# Reading a minibinder interface, one trial at a time

The binder covers a highly charged surface of a DUF3598 domain-containing protein, where an exposed strand runs beside loops rich in aspartate and lysine. The binder itself is a 94-residue miniprotein.

Target sequence: MSGIREGMPVLARHAGEWEGEYIHVDPDNNLIDRHRSHLQCKLPDDGPYAYYQINTYIWDDGRKEEIHFPATYRDGQIWWDTDRIDGRAWEIDPRTVCLTWTRKDMPGAYLYEMIQLSEDGNDRARTWHWFENDKLFKRTCITERRVK

Starting binder sequence: MMWYKEEYFNKIKEAIFELIEEKGIKDYEVEEKEDALKVRIHIDGNSVVILLEKDEDGLALLEVNSPDNGKDAFKFSTALKKKLAKVLGLPNPI

Predicted starting complex, target first:
Amino acid sequence: MSGIREGMPVLARHAGEWEGEYIHVDPDNNLIDRHRSHLQCKLPDDGPYAYYQINTYIWDDGRKEEIHFPATYRDGQIWWDTDRIDGRAWEIDPRTVCLTWTRKDMPGAYLYEMIQLSEDGNDRARTWHWFENDKLFKRTCITERRVK
Amino acid sequence: MMWYKEEYFNKIKEAIFELIEEKGIKDYEVEEKEDALKVRIHIDGNSVVILLEKDEDGLALLEVNSPDNGKDAFKFSTALKKKLAKVLGLPNPI
Repeated sequence: MSGIREGMPVLARHAGEWEGEYIHVDPDNNLIDRHRSHLQCKLPDDGPYAYYQINTYIWDDGRKEEIHFPATYRDGQIWWDTDRIDGRAWEIDPRTVCLTWTRKDMPGAYLYEMIQLSEDGNDRARTWHWFENDKLFKRTCITERRVK
Repeated sequence: MMWYKEEYFNKIKEAIFELIEEKGIKDYEVEEKEDALKVRIHIDGNSVVILLEKDEDGLALLEVNSPDNGKDAFKFSTALKKKLAKVLGLPNPI
């Protein structure tokens, strides 16, 4: 069984730390929230998870949040099966990763995300489409730059 | 984990107890100090612990964890974040 670096070389390029901004809009593109972000994307060499992501969100109003996203690797994909989410990610092309999650804490809610890297690997664009009972209720647009 | 401005400490404390009441939770323990609150609630045989604590940086740290079932902790935390957004007049992330 090949490891994550061989099986997901595009995702492996995401390893490091990223800073950016999340902009959340409703289906009519009205702003509903925005915050800054710091992400750590790790490929641990040992332990139960082949991919480990930590998101820190910072709001101008003084709020801050930290969230962990551990994933396992199998069959060319990473998989989340935590107390909060159930999901997977896969590679589309040399710069594009796609993922989907369901939220165990929000019945009927799921998302799709597309993540694209710049050619030099130092910028990424991410978009989320959130659905509840198969109806779009939120989009998230994210621009990030590598800081490590 | 969530951090809020320290000035919101009492409103966060009120929101925790309001949410407990709204959910009809009767079985809980409270440890309260001037700068900290710990509430252990019991949901269907599982324990969820809410910790609220002022820190030295002028912030209030809010954690919701479970030694028994992380799903129950996340459900409570999600509900609490929504309630706090409304109470504090802040953007609601959902």

Every structure and outcome here is a computational prediction, and none is a laboratory measurement.

At the start, the binder's first strand lies along target Gly62 to Glu66, with backbone hydrogen bonds from binder Met1 to Glu66 and from binder Trp3 to Lys64. Its second helix faces target Glu65, Asp83, Arg84 and Asp105, and its C-terminal loop reaches target Asp33, Asp61, Arg63 and Met106.

All substitutions are in the binder. Each trial is made from, and compared with, the best design so far, called the parent.

## Trial 1

Q: What does L90A, in the C-terminal loop, do to the design?

A: It ranks far worse. Leu90 rests against target Asp61 and Arg63, whereas the alanine variant cannot be placed on the target with confidence. Leucine can cover the nonpolar stem of an arginine, and a lone methyl group is probably too short for that job. The starting design remains the parent.

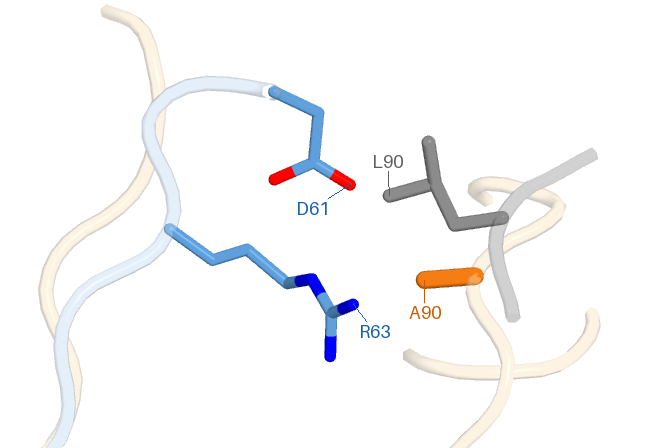
L90A beside target Asp61 and Arg63, with the old side chain in gray, the new one in orange and target residues in blue. In every panel, a dashed line is a polar contact in that particular model; only those that persist from model to model count as bonds in the text.

## Trial 2

Q: How does K5Y, in the first strand, compare with the parent?

A: It ranks far worse and is dropped. Lys5 lies against target Gly62, but with tyrosine the prediction settles on no reliable arrangement. Target Asp60 and Asp61 are close by, so a flexible, positive side chain may suit this spot better than a neutral ring, although Lys5 forms no salt bridge.

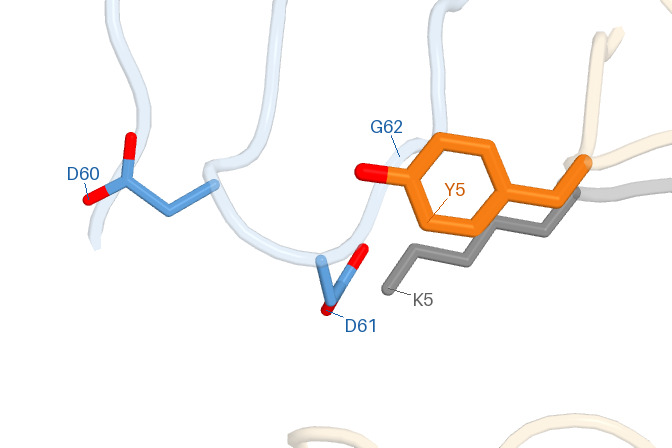
K5Y with target Asp60, Asp61 and Gly62.

## Trial 3

Q: What follows from combining G70N, in the second helix, with P91K, in the C-terminal loop?

A: The pair ranks worse, so neither is kept. Gly70 only grazes target Asp83, and Asn70 has no lasting contact. Lys91 preserves the proline's backbone hydrogen bond to target Arg63 but loses its contact with target Asp33. That loss could matter, yet the two substitutions cannot be judged separately.

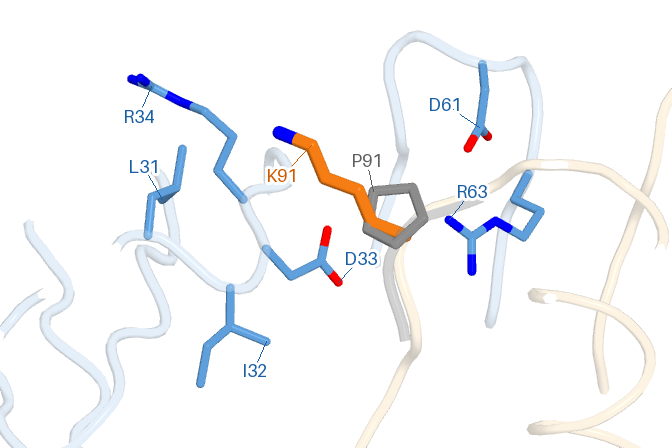
P91K with target residues including Ile32, Asp33, Asp61 and Arg63.

## Trial 4

Q: How does the design fare with K81M in the second helix?

A: Far worse than the parent, which stays in place. Lys81 forms a salt bridge with target Glu65, and the methionine variant has no dependable position on the target. Methionine is similarly long and flexible but uncharged, which suggests that the positive charge is what this position needs.

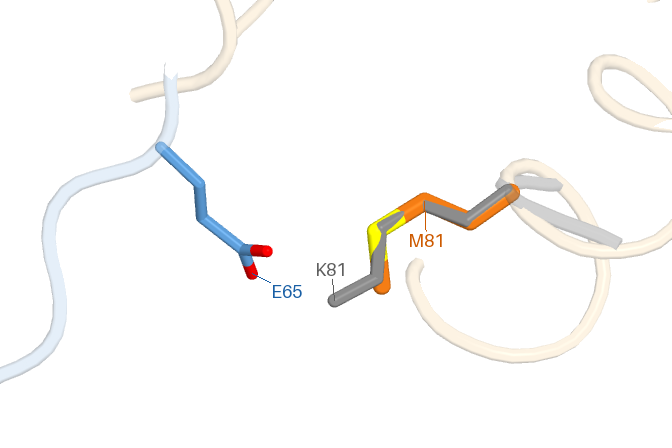
K81M, laid onto the earlier design's pose, with target Glu65.

## Trial 5

Q: Where does L84I, also in the second helix, leave the design?

A: It ranks better and becomes the parent. Neither leucine nor isoleucine makes steady contact with the target, so direct contacts do not explain the gain. Moving the side chain's branch closer to the backbone may alter the binder's internal packing, but that is conjecture.

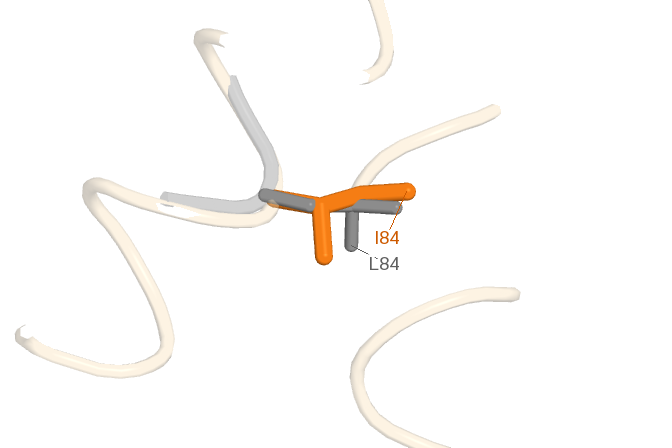
L84I, with no target residue close enough to be drawn.

## Trial 6

Q: What happens when L90A and P91V are made together in the C-terminal loop?

A: The result ranks far worse, and both are discarded. In the parent, Leu90 meets target Asp61 and Arg63, while Pro91 touches Asp33 and hydrogen-bonds to Arg63 through its backbone. The variant's placement is uncertain. Since L90A alone was already very damaging, this trial says little about valine itself.

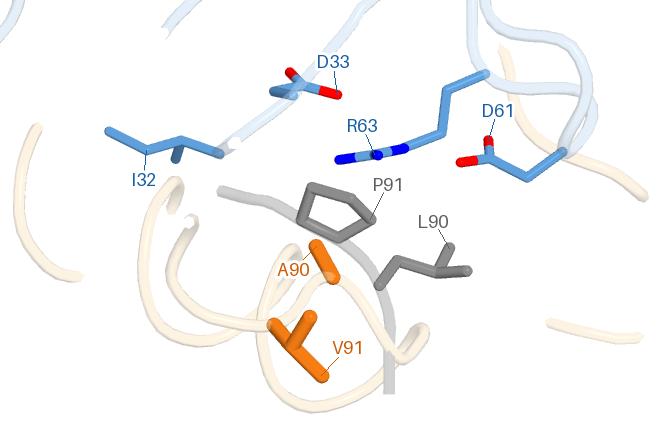
P91V and L90A, laid onto the earlier design's pose, with target Ile32, Asp33, Asp61 and Arg63.

## Trial 7

Q: What is the effect of I94L at the binder's last residue?

A: The ranking is about the same, and the parent keeps isoleucine. In this parent, Ile94 nestles against target Met106, Trp130 and Lys138. Leu94 retains only the Lys138 contact. The other contacts therefore seem dispensable, at least when the replacement is equally nonpolar and of the same size.

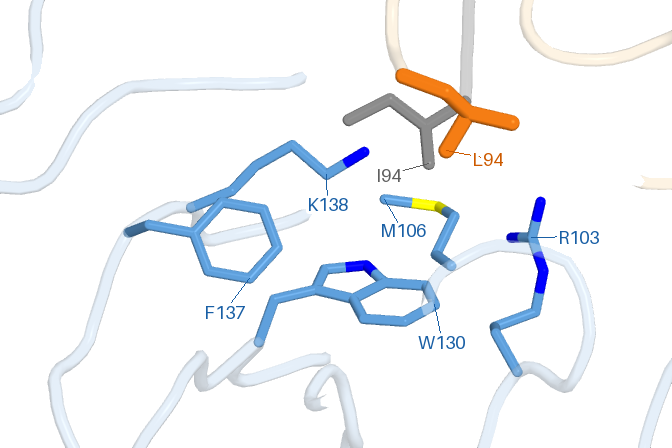
I94L with target residues including Met106, Trp130 and Lys138.

## Trial 8

Q: And what of I94H at the same position?

A: This one ranks worse and is not kept. His94 leaves target Met106, Trp130 and Lys138 for His24, His35 and Tyr57, making a hydrogen bond to His35. Meanwhile, binder Pro93 loses its contact with target Trp59. The polar ring appears to draw the tail to another spot, where a new hydrogen bond does not repay the disturbance.

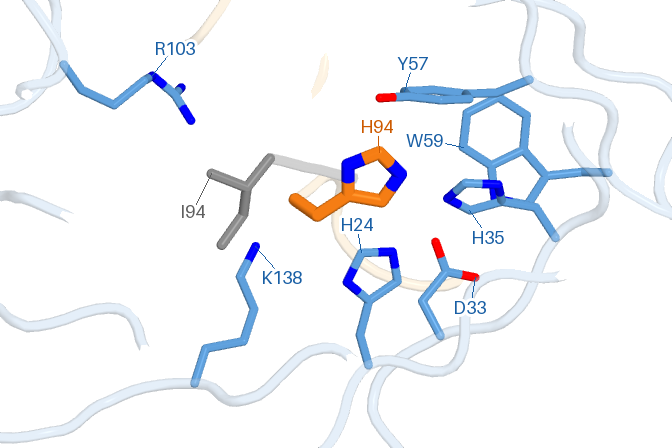
I94H with target residues including His24, His35, Tyr57, Trp59 and Lys138.

## Trial 9

Q: How do W3Y, in the first strand, and L90I, in the C-terminal loop, perform together?

A: They rank far worse, leaving the parent unchanged. Trp3 spreads over target Lys64, Glu65 and Glu66 and pairs its backbone with Lys64, while Leu90 lies against Asp61 and Arg63. No trustworthy complex emerges for the variant. Tyrosine offers a smaller ring and isoleucine a different shape, so either or both could be responsible.

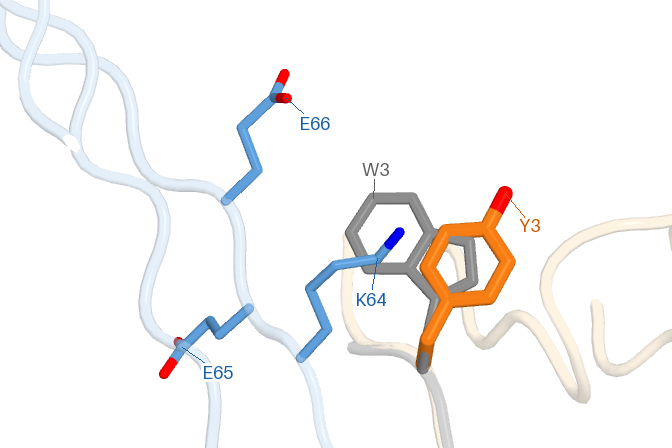
W3Y with target Lys64, Glu65 and Glu66.

## Trial 10

Q: What comes of K5H in the first strand?

A: The design ranks worse, and lysine stays. Where Lys5 sits against target Gly62, His5 only brushes Asp61 and Gly62. Histidine is shorter and mostly uncharged at neutral pH. As with tyrosine, the loss may reflect a ring's poorer fit or the missing positive charge beside an acidic loop.

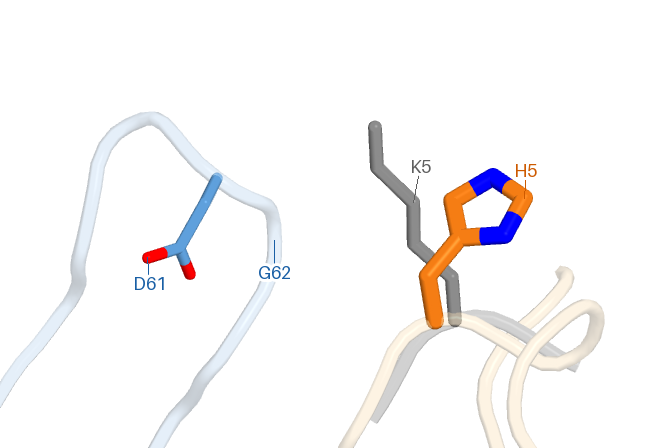
K5H with target Asp61 and Gly62.

## Trial 11

Q: How does P91V fare on its own?

A: It ranks far worse and is set aside. Pro91 touches target Asp33 and makes a backbone hydrogen bond to Arg63, but the valine variant finds no convincing placement. Proline's ring restricts the backbone and may hold the loop in a shape that allows both contacts. Valine is similar in size but lacks that ring.

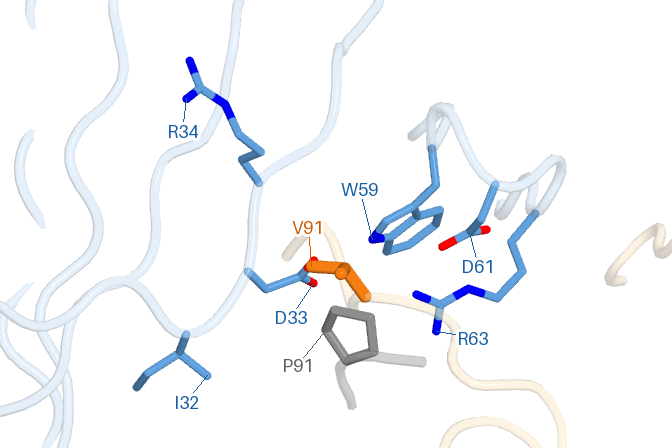
P91V, laid onto the earlier design's pose, with target residues including Asp33, Trp59 and Arg63.

## Trial 12

Q: What results from K71R, in the second helix, together with P93E, near the C-terminus?

A: The combination ranks far worse, and neither goes forward. Arg71 touches target Lys104, as Lys71 does, but brings like charges close together. Glu93 gives up the proline's contact with target Trp59 for one with His24, backbone hydrogen bonds to Asp33 and Lys138, and a salt bridge with Lys138.

Elsewhere, binder Met2 parts from target Arg63, binder Phe74 from Asp83, and binder Ile94 from Met106. The new polar contacts seem to come at the expense of the wider fit, though the blame cannot be assigned to one substitution.

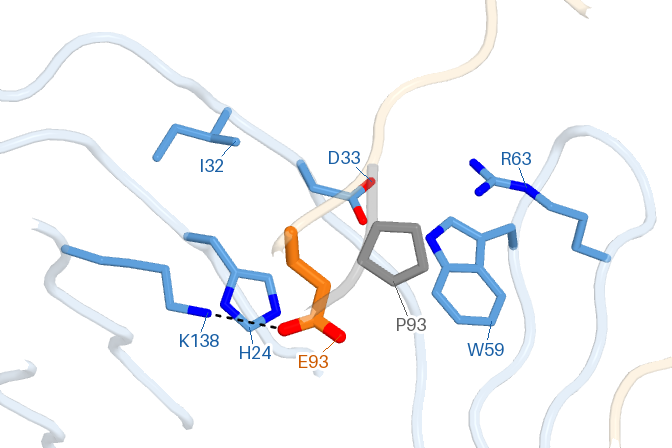
P93E with target residues including His24, Asp33, Trp59 and Lys138.

## Trial 13

Q: How does the pairing of E56D, in a loop, and K75R, in the second helix, compare?

A: It ranks better, and both pass into the new parent. Position 56 has no steady target contact with either acid. Arg75 keeps the lysine's contact with target Asp105 and adds a hydrogen bond to the backbone of Lys104. Arginine's broad guanidinium group is well suited to donating to backbone carbonyls. That bond is a plausible reason for the gain, but E56D may contribute too.

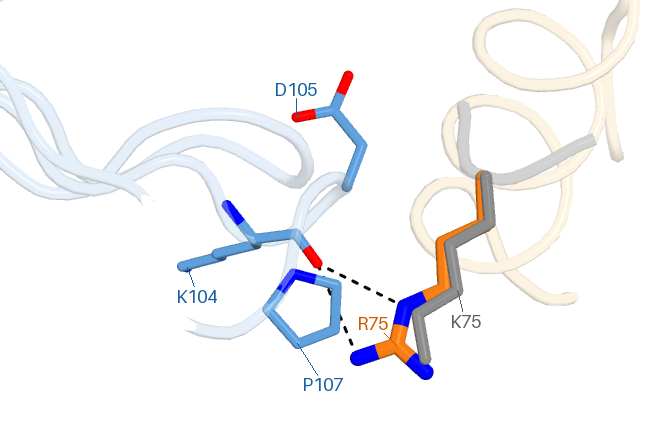
K75R with target Lys104, Asp105 and Pro107.

## Trial 14

Q: What does K5Y do in a parent that now carries L84I, E56D and K75R?

A: It ranks worse, though less severely than before, and is again dropped. Tyr5 lies against target Asp61 as well as Gly62, and binder Asp57 gains a salt bridge with target Lys64. These added contacts do not explain the decline, which is consistent with a preference for lysine's charge or flexibility.

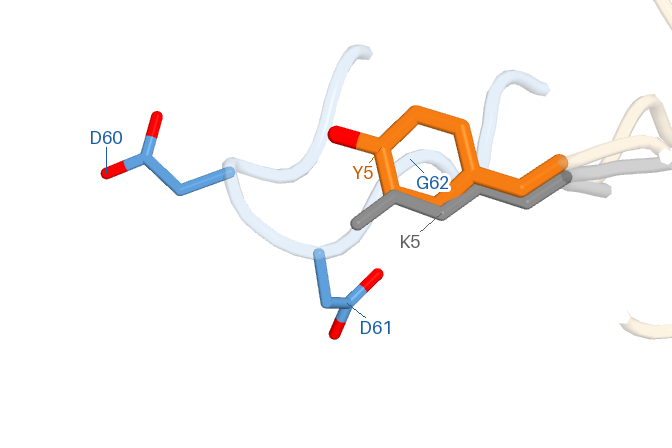
K5Y with target Asp60, Asp61 and Gly62.

## Trial 15

Q: How is the ranking affected by K5I?

A: The variant ranks far worse, so Lys5 remains. Lysine reaches target Gly62, while the isoleucine design cannot be positioned reliably. Isoleucine generally favors strands, but that is not enough here. Like tyrosine and histidine, it lacks a long, flexible chain with a positive tip, which may be their shared weakness.

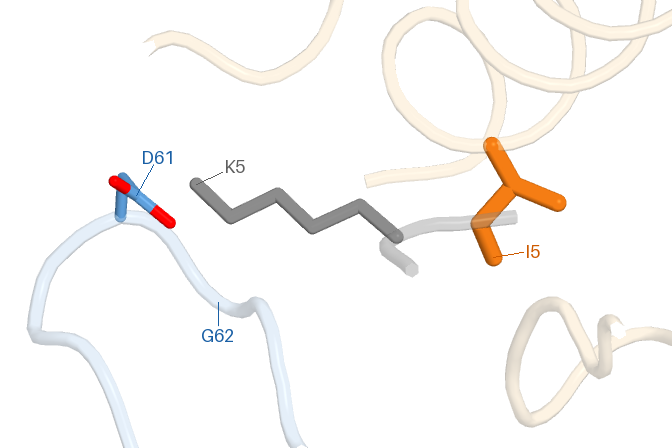
K5I, laid onto the earlier design's pose, with target Asp61 and Gly62.

## Trial 16

Q: What does P93L, near the C-terminus, bring?

A: It ranks far worse and is not carried forward. Leu93 retains the proline's contact with target Trp59 and also reaches His24 and Asp33, but binder Met2 loses touch with target Arg63. That loss also accompanied the variant containing P93E. Proline may shape the tail in a way that supports the rest of the interface.

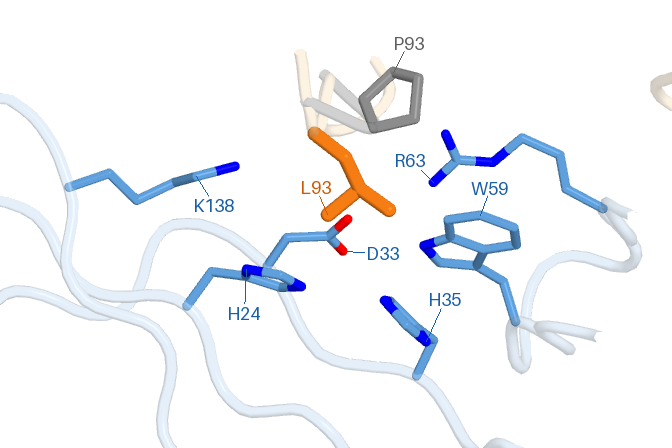
P93L with target residues including His24, Asp33, Trp59 and Arg63.

## Trial 17

Q: How does F74A, in the second helix, turn out?

A: The design ranks better and takes over as the parent. Phe74 presses against target Asp83 and Arg84, whereas Ala74 touches only Asp83. A bulky nonpolar ring may crowd this charged loop or shield it from water, and alanine also favors helices. Both explanations are inferences, since the contacts show only a loss.

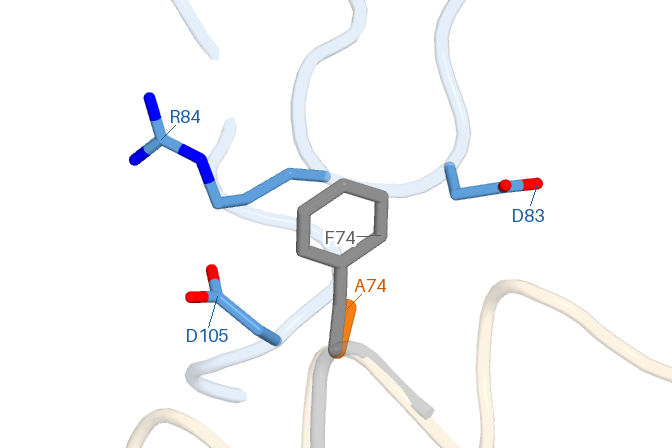
F74A with target Asp83, Arg84 and Asp105.

## Trial 18

Q: What is the outcome of P91I in the C-terminal loop?

A: It ranks far worse, and the parent stands. Pro91 provides the contact with target Asp33 and the backbone hydrogen bond to Arg63, while the isoleucine variant yields no credible arrangement. Isoleucine, like valine, branches next to the backbone. Lysine did less harm, albeit alongside G70N, so such branching may add to the cost of losing proline.

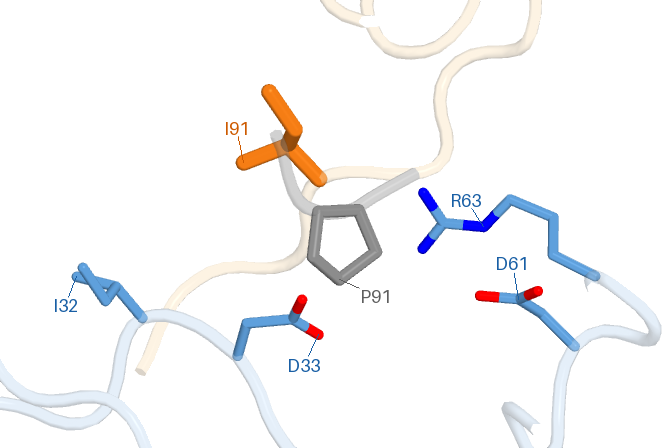
P91I, laid onto the earlier design's pose, with target Ile32, Asp33, Asp61 and Arg63.

## The final design

The best design is the one from trial 17, carrying E56D, F74A, K75R and L84I. It ranks far better than the start, and its interface is predicted with confidence.

Final binder sequence: MMWYKEEYFNKIKEAIFELIEEKGIKDYEVEEKEDALKVRIHIDGNSVVILLEKDDDGLALLEVNSPDNGKDAARFSTALKKKIAKVLGLPNPI

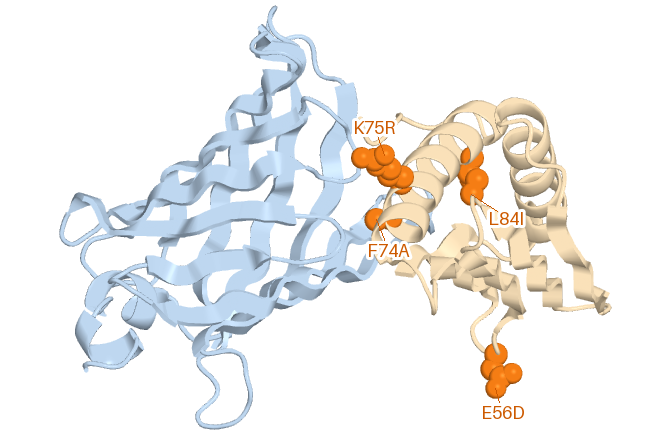
The whole final complex, with the target in pale blue, the binder in pale orange and side chains that differ from the start as orange spheres.

## What this target wants from a binder

The predictions favor a binder strand paired with target Lys64 and Glu66 through the backbones of Trp3 and Met1, with Met2 and Tyr4 against target Arg63. Binder position 5, beside target Gly62, does best with lysine, ahead of tyrosine, histidine and isoleucine.

Along the second helix, they favor polar partners for the target's acids: Lys81 for Glu65, and Thr78 hydrogen-bonded to Asp105. Arg75 adds a bond to the target's Lys104 backbone, although it was tested only with E56D. Position 74 prefers small alanine to phenylalanine beside target Asp83, and isoleucine at 84 helps without steady target contact.

In the C-terminal loop, the preference is for Leu90 against target Asp61 and Arg63, proline at both 91 and 93, and a nonpolar isoleucine or leucine at 94.

The changes to avoid, by these predictions, are removing the charge at 5 or 81, shrinking Leu90, replacing either of those prolines and putting histidine at 94. Extra contacts alone are a poor guide, since several variants gain them and still rank worse.